# Editing a minibinder against a VapC toxin

The surface covered by this binder runs from a pair of helices across neighbouring loops near the target's C-terminus, mixing hydrophobic side chains with charged ones and accessible backbone. The target is a type II toxin-antitoxin system VapC family toxin from an Acidobacteriota bacterium, and the binder has 64 residues.

Target sequence: MRILLDTHVLIWYLEGNQGLSRTNRQKIVDPDNEIFFSLAGFWEIAIKAGTNKLKISRSLSEILQQLSAQSIQVLNIQPGHILQLATLPFHHRDPFDRMMIAQAQVEFLPVLTHDSAFADYGIKLI

Starting binder: DKALKKALDAMKEYGFSEERRKEIEEYVRSHPELLAELKKAEEAGDDVAFQKAFRKAFREMLLQ

Structure prediction before any mutation:
Amino acid sequence: MRILLDTHVLIWYLEGNQGLSRTNRQKIVDPDNEIFFSLAGFWEIAIKAGTNKLKISRSLSEILQQLSAQSIQVLNIQPGHILQLATLPFHHRDPFDRMMIAQAQVEFLPVLTHDSAFADYGIKLI
Amino acid sequence: DKALKKALDAMKEYGFSEERRKEIEEYVRSHPELLAELKKAEEAGDDVAFQKAFRKAFREMLLQ
Repeated sequence: MRILLDTHVLIWYLEGNQGLSRTNRQKIVDPDNEIFFSLAGFWEIAIKAGTNKLKISRSLSEILQQLSAQSIQVLNIQPGHILQLATLPFHHRDPFDRMMIAQAQVEFLPVLTHDSAFADYGIKLI
Repeated sequence: DKALKKALDAMKEYGFSEERRKEIEEYVRSHPELLAELKKAEEAGDDVAFQKAFRKAFREMLLQ
């Protein structure tokens, strides 16, 4: 199964936070699953950590090292993602979430998220 | 043709409109090379190859 993680799910996974359920953690560690994290999520972390809106215990370079070590693939932003983003309805305001939603649509990736706002776009959620 | 219709129906789970689903169906049917690739994967019963080819077709349509 191919799975796109949202930013909070990634952070909970890397920190061992119990906010991420055992079932969902098992999906991330399953070697038969391909796990993706958006480059837009990295951008979000950089901005929110710099303004203290997101508490993280590790640097961006440490996060990248952990993603590689755990075989979590970075989903780069492609022109087709931006073209799809331009057509999304404005159900909410977060530009990073909207990019992840567009990427999930173009790449046909179900999203593992705890944020109910993703459901407003009608994308496949886990 | 059965697998293509199944893929178009599955697009609803990703929040795609009826107009978008019609758009990609028209694109695929107007591009014999894409249709042939999808048909080959369907005939082989290779769902992974089919979904890969469908995603490729969708990306190409967006970039046209």

The structures and binding effects described here are computed, and none is measured. Each variant is built on and compared with the baseline, the best design so far. Edited positions always belong to the binder.

## 1. R55→H

With R55→H, predicted affinity decreases. In helix 4, arginine lies against the target's E107 and F108, and also its similarly charged R2. Histidine should ease that repulsion, but the variant cannot be placed reliably, so its contacts offer no explanation.

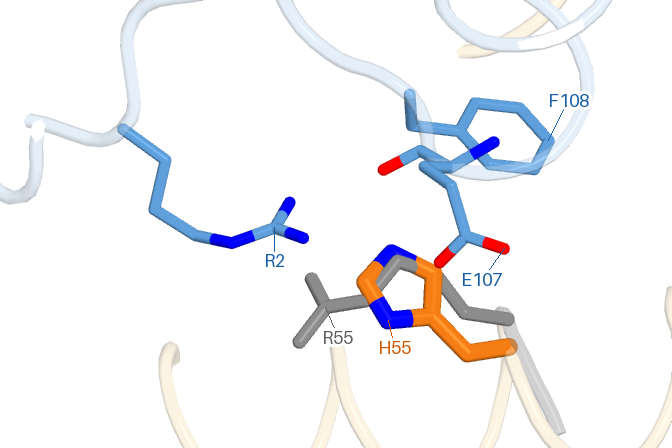
R55→H laid onto the earlier pose near target R2, E107 and F108, with the old side chain gray, the new one orange and target residues blue. These views use one predicted model apiece and draw its polar contacts as dashes; the text goes by what most predictions agree on, which may be fewer bonds.

## 2. G15→S

G15→S lowers predicted affinity. This loop glycine makes a backbone-to-backbone hydrogen bond with target G122, whereas serine reaches the same backbone through its side chain. The loop may need glycine's conformational freedom to make the original bond.

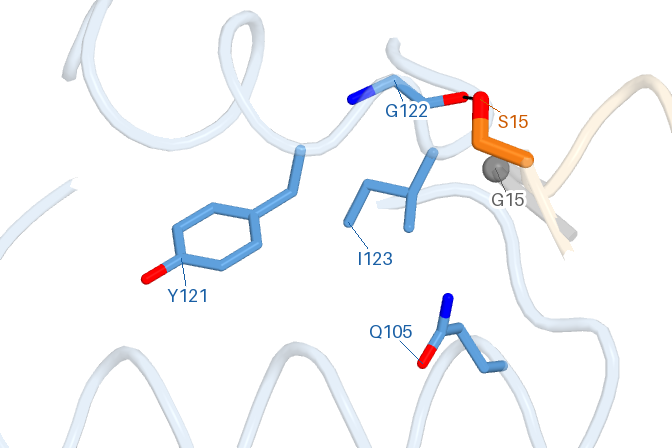
G15→S beside target Q105, Y121, G122 and I123.

## 3. Y14→W + R55→E

Predicted affinity decreases sharply for Y14→W + R55→E. Tyrosine in helix 1 rests against target F108, L109 and K124, where tryptophan may be too bulky. Glutamate could complement target R2 but repel E107. The pose is uncertain, and the edits' effects cannot be separated.

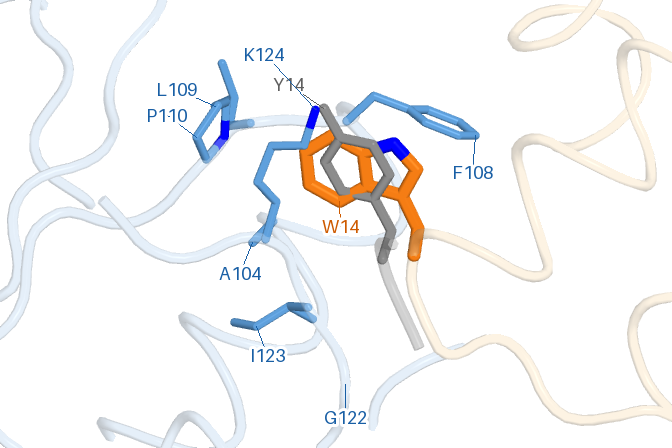
Y14→W near target F108, L109, P110 and K124.

## 4. M11→N

M11→N brings a large decrease in predicted affinity. Methionine, also in helix 1, leans on target F108. No dependable pose emerges, but a short, polar amide is plausibly a poor replacement against that aromatic ring.

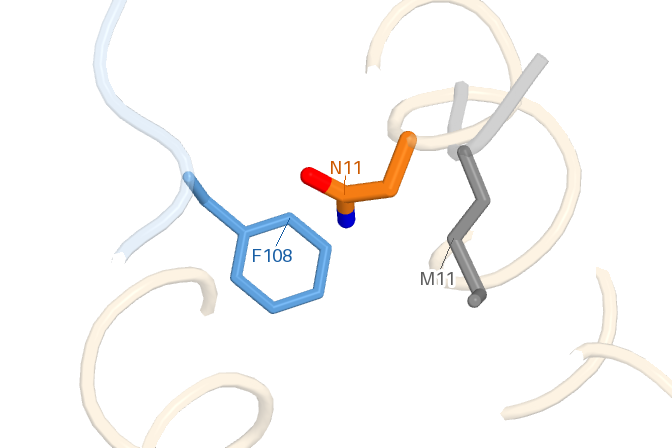
M11→N beside target F108.

## 5. Y14→H

Y14→H leaves predicted affinity essentially unchanged, so tyrosine stays. Histidine preserves the backbone hydrogen bond to target Q105 and the contacts with F108, L109 and K124, suggesting that another flat ring can serve here. Elsewhere, binder G15 gains a bond to Q105, while binder R59 loses its salt bridge with E107.

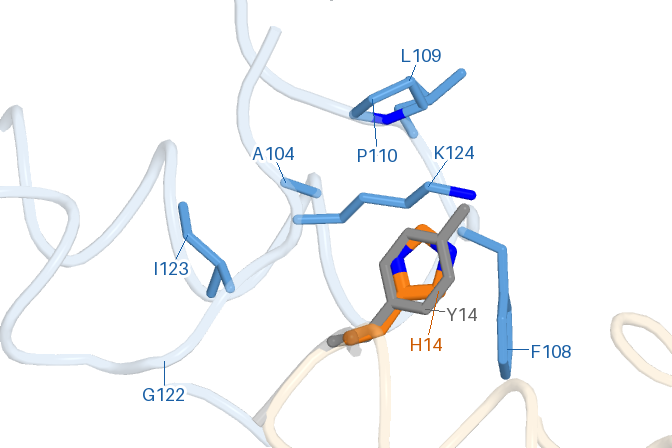
Y14→H among target F108, L109, P110 and K124.

## 6. F54→L

With F54→L, predicted affinity increases substantially, and this variant becomes the baseline. Both side chains reach from helix 4 to target F108. Binder Q51 now touches that ring too, and binder G15 gains a hydrogen bond to Q105, although binder E13 trades its backbone bond with K124 for packing. The smaller leucine may let the binder settle more closely around F108 while keeping the contact hydrophobic.

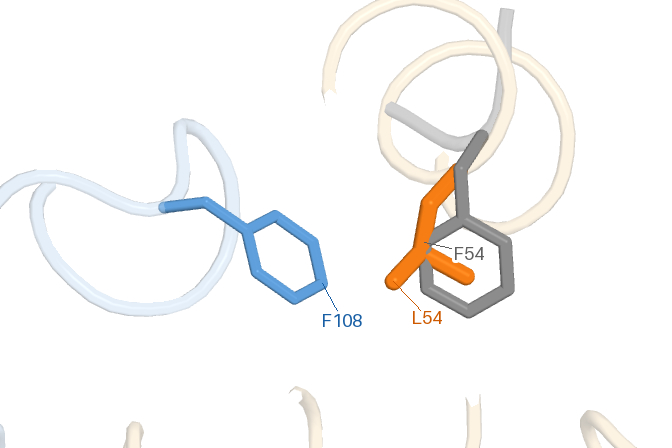
F54→L against target F108.

## 7. L62→A

Predicted affinity decreases with L62→A. Near the end of helix 4, leucine covers target G80, whereas alanine only grazes G80 and L83. Binder R59 also loses its salt bridge to E107, and new contacts elsewhere do not compensate. Since glycine has no side chain, the binder probably has to supply the bulk here.

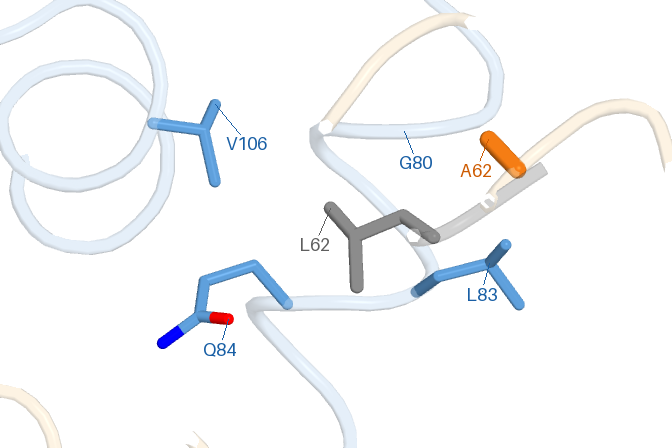
L62→A near target G80, L83, Q84 and V106.

## 8. R55→Y + R59→I

R55→Y + R59→I causes a steep decrease in predicted affinity. Both arginines contact target E107 in the baseline, R59 through a salt bridge that isoleucine cannot make. Losing positive charge beside that glutamate could matter, but the binding arrangement is unresolved and neither edit can be singled out.

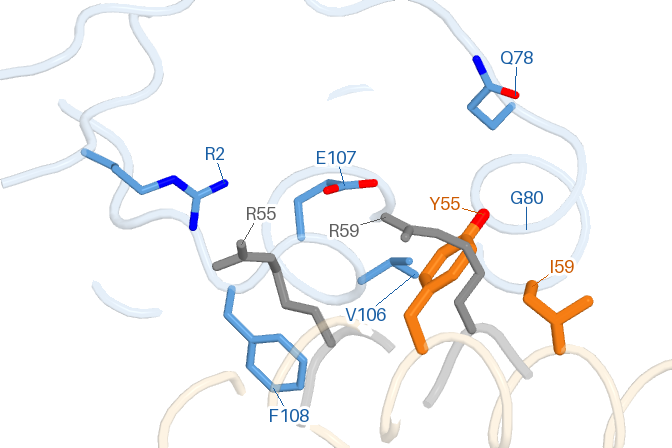
R55→Y + R59→I near target R2, V106, E107 and F108.

## 9. Y14→R

For Y14→R, predicted affinity falls steeply. The baseline tyrosine hydrogen-bonds to the backbone of target F108 and nestles among F108, L109 and K124. Arginine would replace its ring with a flexible chain and put positive charge near the lysine. That is a plausible mismatch, though there is no trustworthy pose to confirm it.

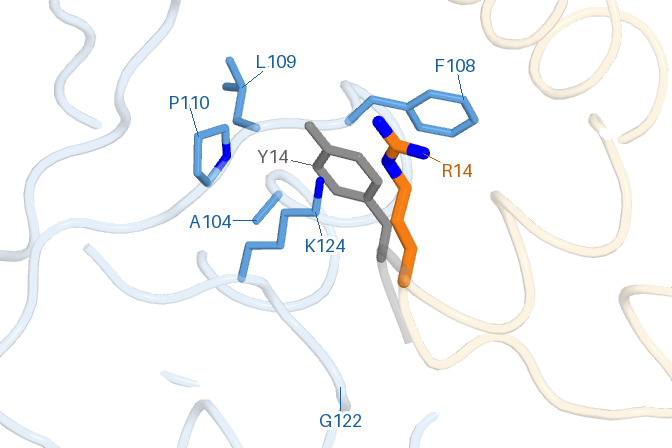
Y14→R near target F108, L109, P110 and K124.

## 10. F16→R

F16→R greatly decreases predicted affinity. From the loop after helix 1, phenylalanine lies across target Q84, Q105 and F108. The variant's placement is uncertain, but covering a charged group with these neutral residues would probably be costly.

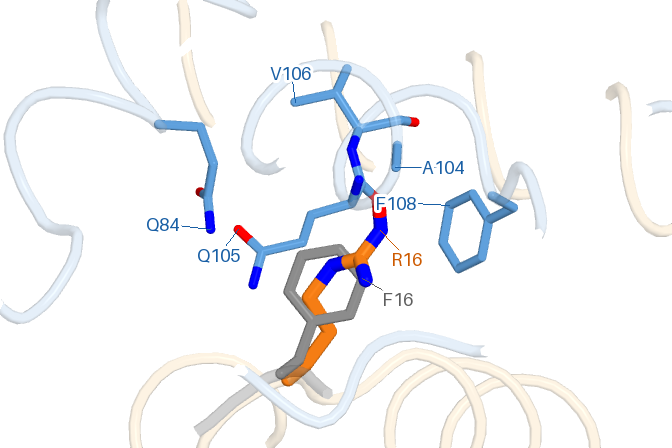
F16→R near target Q84, Q105, V106 and F108.

## 11. Y14→W + L62→R

A large drop in predicted affinity follows Y14→W + L62→R. Tryptophan enlarges the ring beside target F108 and L109, while arginine brings charge to leucine's spot over target G80. The complex is not modelled with confidence, and either edit could be responsible, since neither has been tested alone.

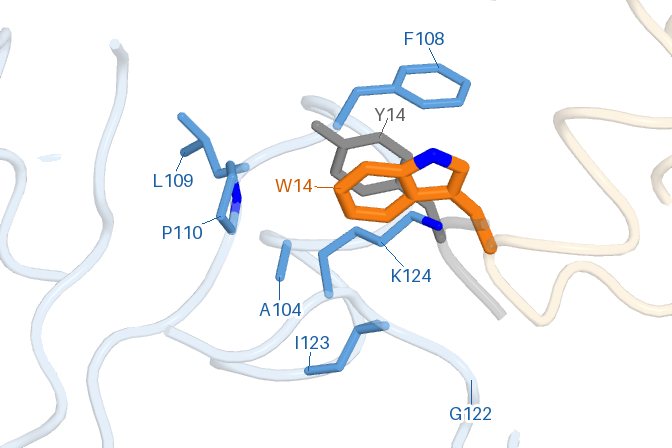
Y14→W beside target F108, L109, G122 and K124.

## 12. G15→N

Predicted affinity decreases on making G15→N. Glycine's backbone bonds to target Q105 and G122 give way to a side-chain bond to the backbone of Y121 and contact with G122. As with serine, a new polar contact seems a poor exchange for the close backbone approach that glycine permits.

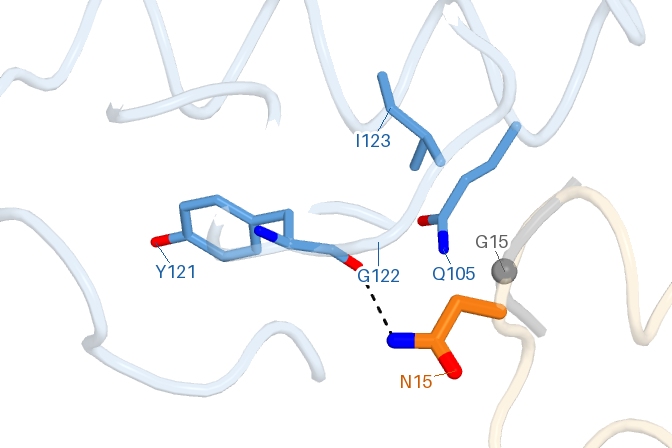
G15→N beside target Q105, Y121, G122 and I123.

## 13. F16→Q

F16→Q reduces predicted affinity. Glutamine hydrogen-bonds to target Q84 and the backbone of Q105, but gives up phenylalanine's packing, including that against F108. Binder Y14 also loses its bond to Q105. Together with the arginine result, this suggests that nonpolar coverage is worth more here than polar bonding.

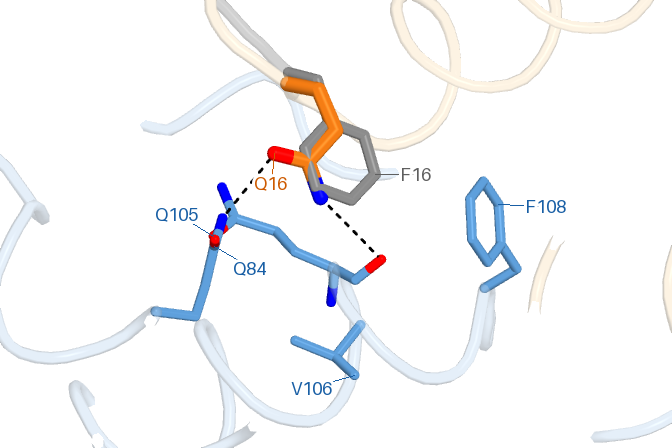
F16→Q among target Q84, Q105, V106 and F108.

## 14. F58→T

Predicted affinity increases with F58→T, which is carried into the baseline. In helix 4, phenylalanine touches target V106, and the smaller threonine touches both V106 and F108. Binder L62 also reaches V106 and binder R20 bonds to T87, although binder Y14 loses its bond to Q105. As at position 54, removing a large ring may let the helix sit better.

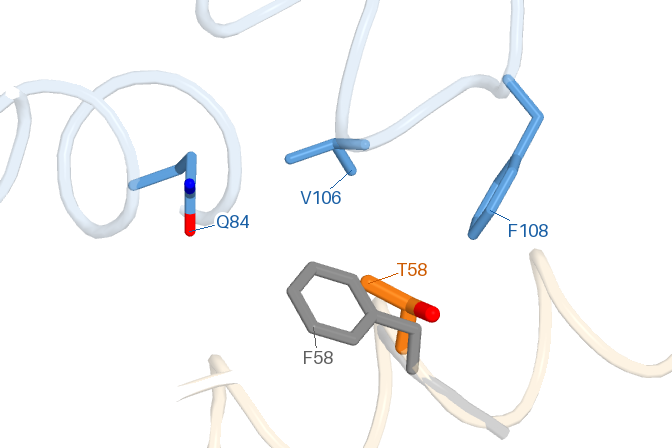
F58→T near target Q84, V106 and F108.

## 15. R55→Q

R55→Q decreases predicted affinity. Glutamine removes the like-charge pairing with target R2 and bonds to the backbone of E107, but loses arginine's contacts with R2 and F108. Binder Y14 and Q51 gain hydrogen bonds, so the contacts do not clearly explain the decrease. As with histidine, easing the repulsion is not enough.

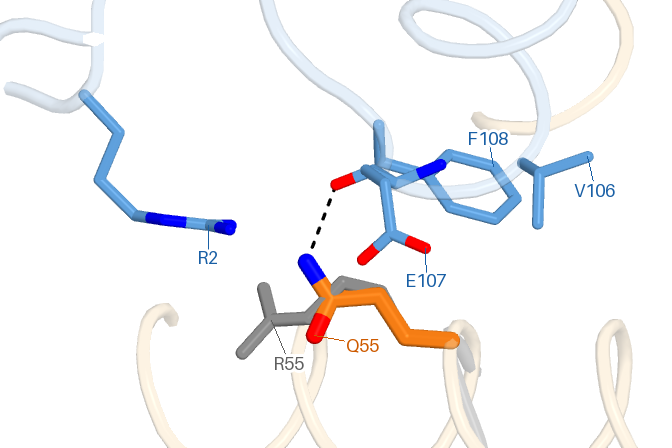
R55→Q near target R2, V106, E107 and F108.

## 16. Y14→L

With Y14→L, predicted affinity decreases markedly. Leucine touches target F108 and Q105, and its backbone bonds to Q105, but it loses tyrosine's reach to L109, P110 and K124. The salt bridges from binder E13 to K124 and binder R59 to E107 also disappear. Given that histidine was tolerated, a flat ring appears to matter more than hydrophobicity alone.

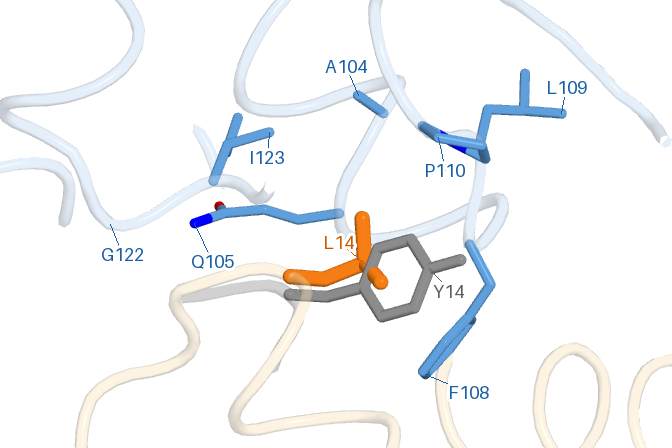
Y14→L near target Q105, F108, L109 and P110.

## 17. R55→A + L63→I

R55→A + L63→I increases predicted affinity, and both edits are kept. Alanine still touches target E107 and puts no charge beside R2, while isoleucine keeps leucine's contact with target P79. In helix 1, binder A10 now meets F108, and Y14 bonds to Q105 and the backbone of F108. A small residue at 55 may relieve repulsion without the awkward fit of a larger replacement, but the gain could equally come from isoleucine.

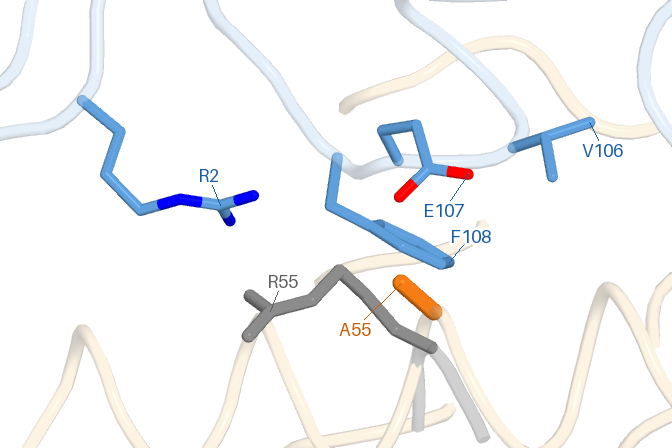
R55→A near target R2, V106, E107 and F108.

## The resulting design

The best design carries F54→L + R55→A + F58→T + L63→I, all in helix 4. Its interface is modelled with confidence, and its predicted affinity is far higher than that of the starting binder.

Final binder: DKALKKALDAMKEYGFSEERRKEIEEYVRSHPELLAELKKAEEAGDDVAFQKALAKATREMLIQ

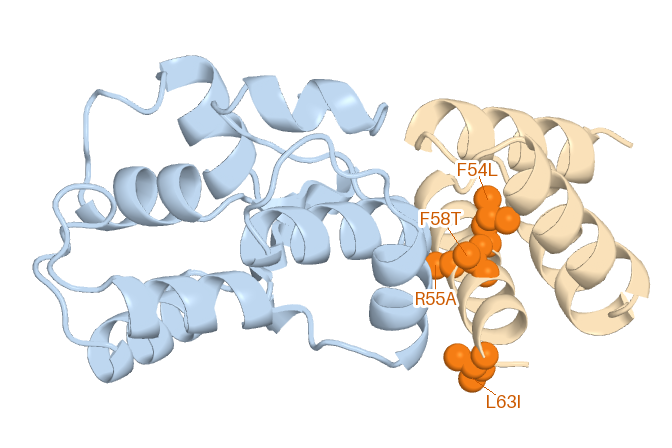
The whole final complex, with the target pale blue, the binder pale orange and side chains that differ from the start as orange spheres.

## What this target wants from a binder

The predictions favor a largely nonpolar collar around target F108, formed here by binder A10, M11, Y14, F16, Q51 and L54. They prefer hydrophobic side chains at 11 and 16, and a moderately sized flat ring at 14, tyrosine or histidine, extending to target L109 and K124. Glycine at 15 suits the backbone pairing with target G122.

Along helix 4, they favor leucine at 54 and threonine at 58 over phenylalanine, but enough bulk at 62 to cover target G80 and V106. Alanine at 55 and isoleucine at 63, against target E107 and P79, are supported only as a pair. Binder R20, K52 and R59 supply polar links to target Q84, E34 and E107, respectively, though their individual value is untested.

The predictions argue against polar replacements at 11 and 16, serine or asparagine at 15, arginine or leucine at 14, histidine or glutamine at 55, and alanine at 62. On this surface, an added hydrogen bond seems unlikely to repay the loss of a close fit.